The target was an S1 RNA binding domain-containing protein from Actinomycetes.

Target sequence: MDEYAWPAGPEVPEPEAVRRSWAETVVALPVGSHVGGEVIGRQRFGVFIRVEGISNAVALAEITAMPRGMELPPLGAHVEGTVIDHAHHNHQVKIRLPV

Starting nanobody (VHH), numbered sequentially along the chain: EVQLVESGGRLVRTGGSLRLSCAASGSLSGIDALGWFRQAPGKEREVVALINNGDGSTWHADFVKGRFTISRDNAKNTVYLQMNSLKPEDTAVYYCAAIDLGAYKDYWGQGTQVTVSS

The two are predicted to dock like this:
């Protein structure tokens, strides 16, 4: 049984902090770069990742960018992926998870 | 705050068509995506289709690809699900949702029942 939850708790970057750091995040995480981190939120449409090594950076792995049939990683899991886009309107980095 | 009201669910025959509507009220500022989800009795809620609020790109689950189409009328703030070639396994309560990725929040309608008979 897989739990669904929005990002919450003291380890989760606050949306305003994510927004304030966005320019630095984009520079640090260009499209094509490797990214790793912990799943801090899990929804039916994807998982939110707290990006390792970069303060206030949040990544999203959407079901549209996951292999067909891949189960969403559980809350707390470490995942790695590749940056595929920058969502400038919500200040999140879109990533693709490998098989 | 966003409020969503679904309509259009009813009984239809196998092979039939139906269009669901979701009227959105309130501000869609900050909403990243709108979409349709469904939940059949005894099953987990599943995503059916999503439409990006910014660029209008769409995504459809494999189990409905080619049969269902999500669309939006920006002037009316209404999202549609055109359902064709309906099968009994499409029987479910269909929910409209609005997703605010940046605020870690979603909004849901009350659902509309679709029943597909043989």
């Amino acid at each position: 049984m897989d739990e669904y939850a929005w990002p919450a708790g003291p380890e989760v970057p606050e949306p305003e902090a994510v927004r304030r750091s966005w320019a630095e995040t984009v520079v640090a995480l260009p499209v094509g770069s490797h990214v790793g981190g912990e799943v801090i939120g899990r929804q039916r449409f994807g998982v939110f990742i707290r990006v390792e090594g970069i303060s206030n950076a949040v990544a999203l792995a959407e079901i549209t960018a996951m292999p067909r049939g891949m189960e969403l990683p559980p809350l707390g899991a470490h995942v790695e992926g590749t940056v595929i886009d920058h969502a400038h309107h919500n200040h999140q980095v879109k990533i693709r998870l490998p098989v | 705050e966003v409020q969503l009201v679904e309509s259009g669910g009813r009984l239809v025959r196998t092979g039939g068509s139906l269009r669901l509507s979701c009227a959105a009220s309130g501000s869609l500022s900050g909403i990243d995506a709108l979409g349709w989800f469904r939940q059949a009795p005894g099953k987990e809620r599943e995503v059916v289709a999503l439409i990006n609020n910014g660029d209008g790109s769409t995504w459809h689950a494999d189990f409905v690809k080619g049969r269902f189409t999500i669309s939006r009328d920006n002037a009316k703030n209404t999202v549609y699900l055109q359902m064709n070639s309906l099968k009994p396994e499409d029987t479910a309560v269909y929910y409209c949702a609005a997703i605010d990725l940046g605020a870690y929040k979603d909004y849901w309608g009350q659902g509309t029942q679709v029943t597909v008979s043989s």

All structures and outcomes here were computed by modelling and comparing complexes, and none was measured.

The first candidate carried N52W in CDR2, where the asparagine had only grazed target K94. Our model suggested that the mutation greatly enhanced recognition of the target, making this the running best. The tryptophan hydrogen-bonded to target E62 and packed against E62 and T64. An indole offers both a broad face and a hydrogen-bond donor, which may have helped, although these contacts need not have been the cause.

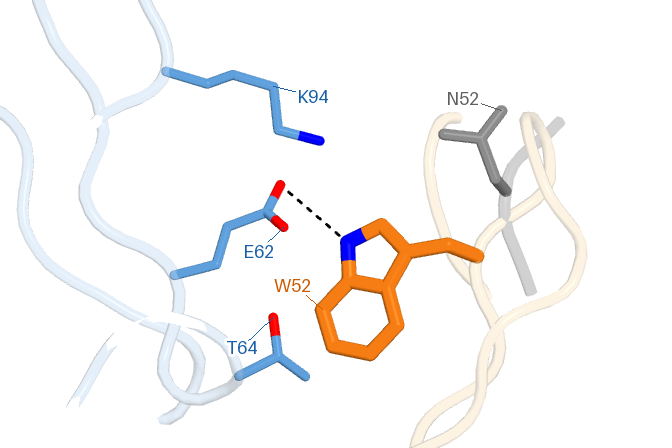
N52W is shown with target E62, T64 and K94, with the old side chain gray, the new one orange and target residues blue. The close-ups each come from a single predicted structure, whose polar contacts are dashed; only those that persist from model to model count as bonds in the text.

I99L changed a CDR3 isoleucine that rested on target F45. Following this mutation, predicted binding was sharply reduced, so I99 stayed. Leucine still reached F45, but binder L101 traded target L60 for W6 and F48. Since the two isomers are similarly hydrophobic, side-chain shape probably mattered here.

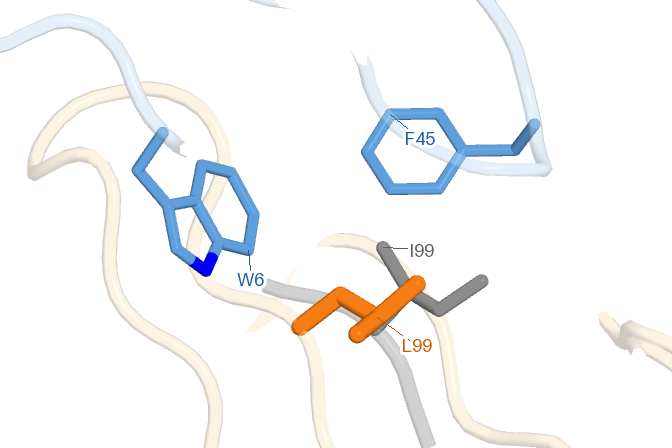
I99L is shown beside target W6 and F45.

W52D replaced the tryptophan lying against target E62 and T64. For modelled binding, the mutation was essentially inconsequential, and W52 was kept. Aspartate merely brushed target K94, as asparagine had, while binder D62 gained packing with target R68 and binder L101 with target F48. The indole contacts thus seemed dispensable, and the contacts did not clearly explain why aspartate outperformed asparagine.

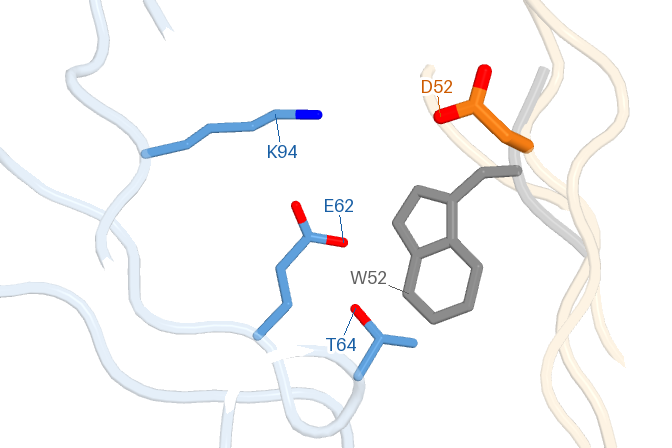
W52D is shown with target E62, T64 and K94.

K105L altered a CDR3 lysine in only marginal contact with target W6. The model indicated that it strongly hindered recognition, and it was dropped. Leucine was just as peripheral and no other contact changed, leaving the loss unexplained.

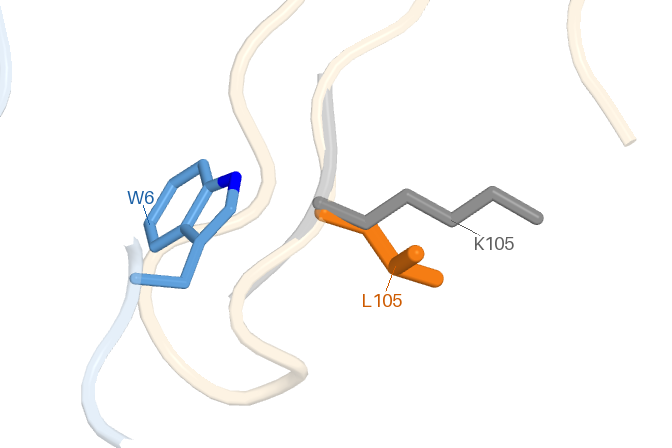
K105L is shown near target W6.

The next candidate combined W59Q in CDR2 with Y104T in CDR3. The tryptophan had covered target I63 and T64, and the tyrosine target W6, P7 and F48. With both mutations, computed binding fell steeply, and neither was kept. The nanobody could not be placed reliably on the target. Stripping aromatic rings from two largely nonpolar patches was a plausible cause, but their shares could not be separated.

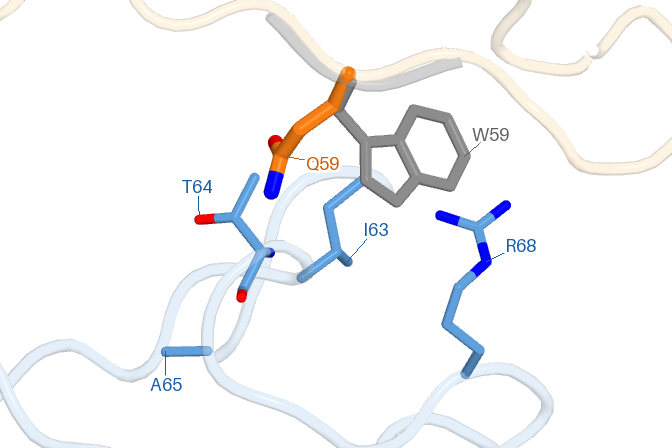
W59Q is shown with target I63, T64, A65 and R68, with the candidate laid onto the earlier design's pose.

D32G and D106S replaced two aspartates, one in CDR1 that hydrogen-bonded to target H89 and one in CDR3 that leaned on target W6. For predicted binding, the pair was very harmful and was discarded. G32 made no consistent contact, and S106 hardly reached W6. Either lost interaction, or extra flexibility from glycine, could have been responsible.

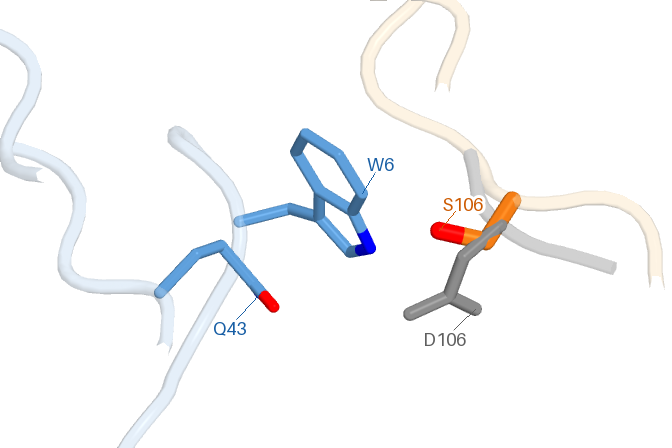
D106S is shown with target W6 and Q43.

W52L and W59L exchanged both CDR2 tryptophans, which together had spanned target E62, I63 and T64. Our model suggested that this severely hindered recognition, so both tryptophans remained. L52 only skimmed target E62, L59 settled against target F45 and I63, and the salt bridge from binder D62 to target R68 disappeared. Hydrophobicity alone was apparently insufficient for at least one of these positions.

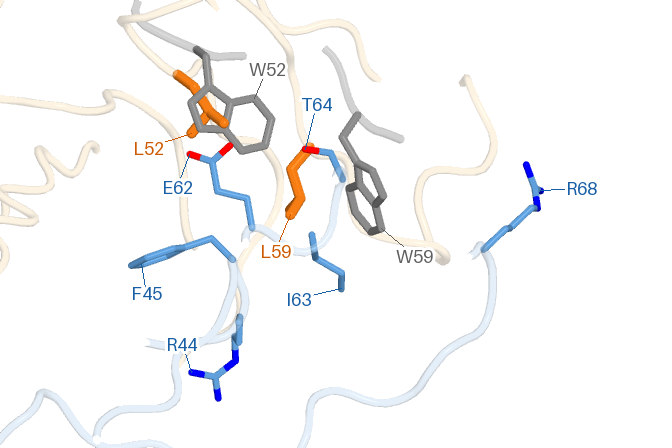
W59L and W52L are shown with target R44, F45, E62, I63, T64 and R68.

Another candidate put W52N and W59Q at the same two positions over target E62, I63 and T64. Following these mutations, expected binding was greatly reduced, and the running best stood. N52 had no stable partner, and Q59 just grazed target T64. Returning to asparagine undid the earlier large gain, so this result said little about glutamine itself.

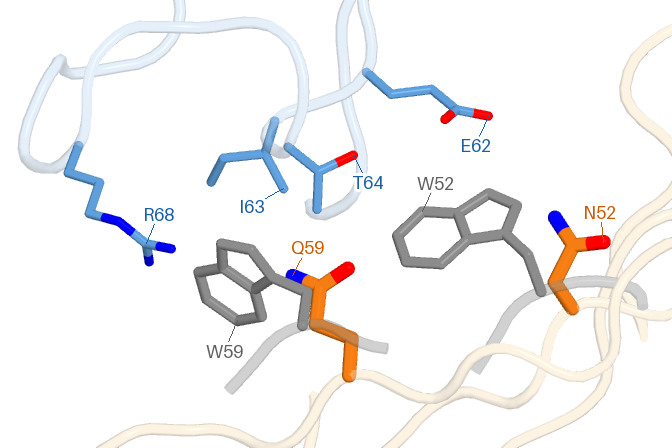
W59Q and W52N are shown with target E62, I63, T64 and R68.

L101F enlarged a CDR3 residue that packed against target F45 and L60 and made a backbone hydrogen bond to target Q92. For modelled binding, it was beneficial, and it joined N52W in the running best. Phenylalanine preserved those contacts and added target E62, while binder W52 reached target I63 and binder I99 reached target W6. The larger ring probably filled this hydrophobic patch more completely.

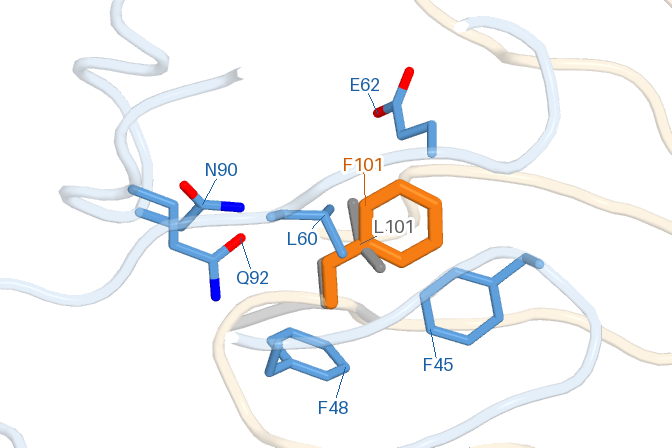
L101F is shown with target F45, F48, L60, E62, N90 and Q92.

Y104L replaced the tyrosine nestled against target W6, P7 and F48. The prediction was that it hindered recognition, and Y104 was retained. Leucine touched the same three residues, suggesting that a flat ring fitted these aromatic and proline surfaces better than a branched aliphatic chain.

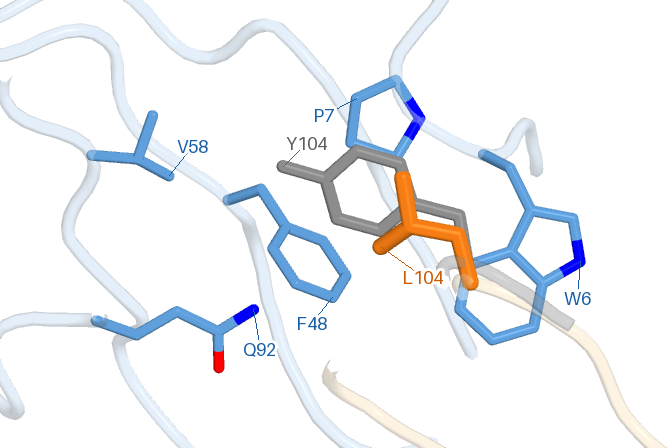
Y104L is shown with target W6, P7, F48, V58 and Q92.

D32L changed the CDR1 aspartate that hydrogen-bonded to target H89. After this mutation, predicted binding was much weaker, so D32 stayed. Leucine packed against target F45 and L60, while binder F101 shifted toward target F48 and V58, losing F45 and its backbone bond to Q92. Besides removing a polar contact, the leucine may have competed for a patch that F101 already occupied.

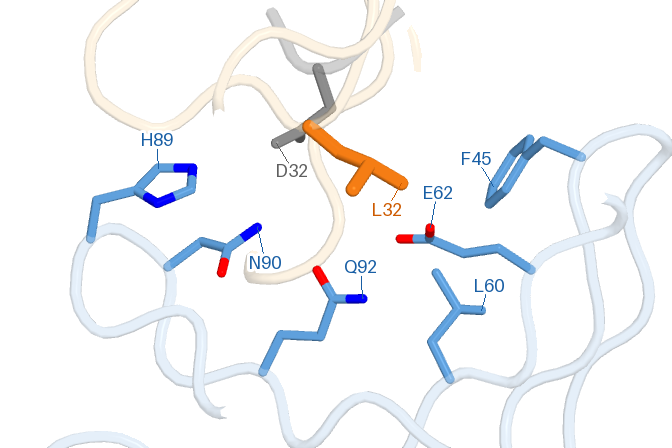
D32L is shown with target F45, L60, E62, H89, N90 and Q92.

W52L was then paired with Y104V. The tryptophan had contacted target E62, I63 and T64, and the tyrosine target W6, P7 and F48. For computed binding, the combination was highly detrimental and was set aside. No dependable binding geometry emerged, so lost aromatic packing at either site was only a tentative explanation.

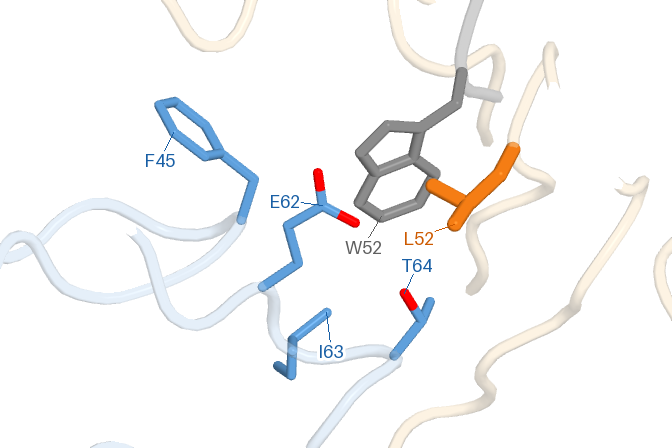
W52L is shown with target F45, E62, I63 and T64.

Y104D swapped the ring on target W6, P7 and F48 for a short acidic side chain. Our model suggested that it greatly impaired recognition, and it was not carried forward. The modelled complex was too uncertain to assign contacts. A carboxylate is costly to remove from water, and this nonpolar patch probably offered little in return.

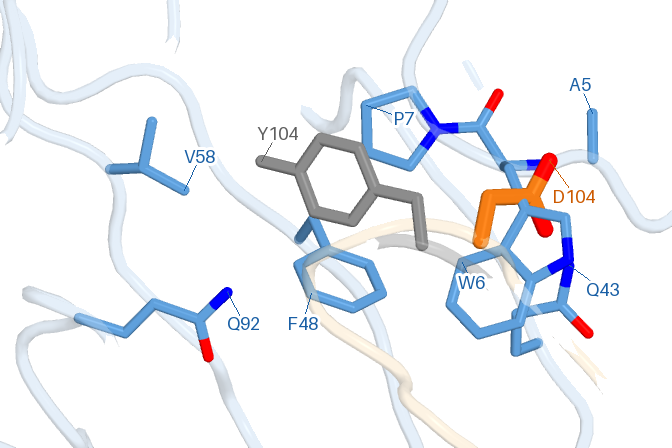
Y104D is shown with target residues including W6, P7 and F48, with the candidate laid onto the earlier design's pose.

W52D and Y104F together changed the tryptophan on target E62, I63 and T64 and the tyrosine on target W6, P7 and F48. Following these mutations, predicted binding was about the same, and the running best was unchanged. D52 again only brushed target K94, while F104 kept all three of the tyrosine's partners. The ring likely mattered more than its hydroxyl, although the two mutations could have offset each other.

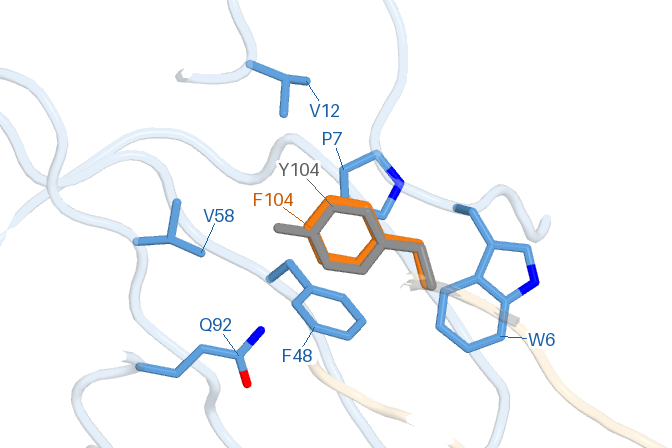
Y104F is shown with target W6, P7, V12, F48, V58 and Q92.

I99F and D100G altered neighbors in CDR3, where the isoleucine had packed against target W6 and F45 and the aspartate had scarcely reached W6. For modelled binding, the pair was beneficial, and both entered the running best. F99 kept the same partners, and G100 remained peripheral. Binder D32 and D106 gained hydrogen bonds to target N90 and W6, respectively, and binder F101 added target F48. Better aromatic packing, a more adaptable loop or both could have accounted for the gain.

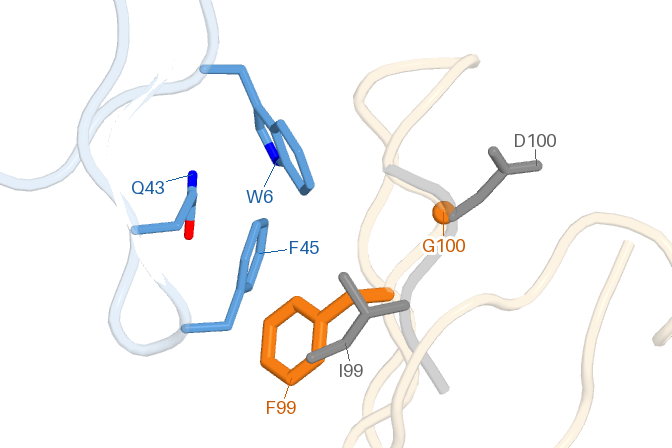
I99F and D100G are shown with target W6, Q43 and F45.

K105V replaced the lysine at the fringe of target W6. The model indicated that it strongly hindered recognition, so K105 was kept. Valine also made little contact, and binder R45 lost its backbone hydrogen bond to target R44. Since leucine had fared poorly too, lysine may have supported the loop's conformation or the charge balance, though its own contacts gave no explanation.

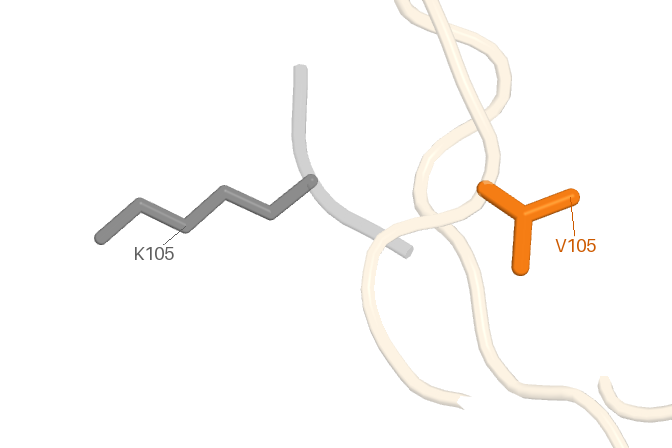
K105V is shown with the old binder laid onto the new pose and no target residue close enough to draw.

The best candidate overall carried N52W, I99F, D100G and L101F. It had a confidently modelled interface and was predicted to bind far better than the starting nanobody.

Final sequence: EVQLVESGGRLVRTGGSLRLSCAASGSLSGIDALGWFRQAPGKEREVVALIWNGDGSTWHADFVKGRFTISRDNAKNTVYLQMNSLKPEDTAVYYCAAFGFGAYKDYWGQGTQVTVSS

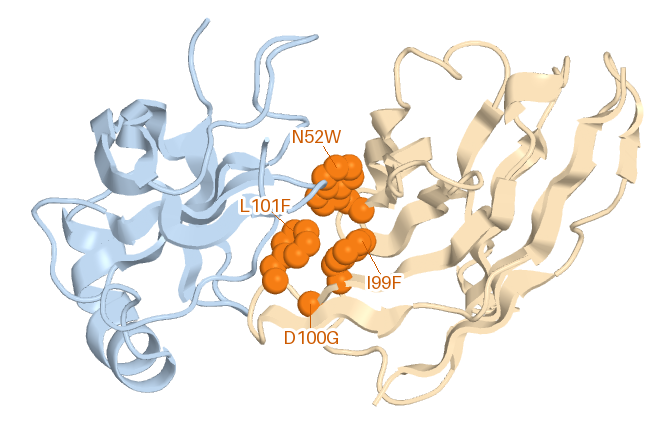
The whole final complex is shown with the target pale blue, the binder pale orange and the side chains that differ from the start as orange spheres.

For this target, the predictions favored an aromatic CDR3, with F99, F101 and tyrosine or probably phenylalanine at 104 covering target W6, P7, F45, F48 and L60. Around that core they favored polar partners, with binder D32 bonding to target H89 and N90 and binder D106 to target W6, while framework F37, R45 and V47 met target R44. In CDR2, W52 and W59 covered target E62, I63 and T64, although aspartate served about equally well at 52. The evidence for W59, F99, G100 and D106 came only from paired mutations. On the binder, the predictions argued against asparagine at 52, leucine at 32 or 99, an aliphatic or acidic residue at 104, and leucine or valine in place of K105.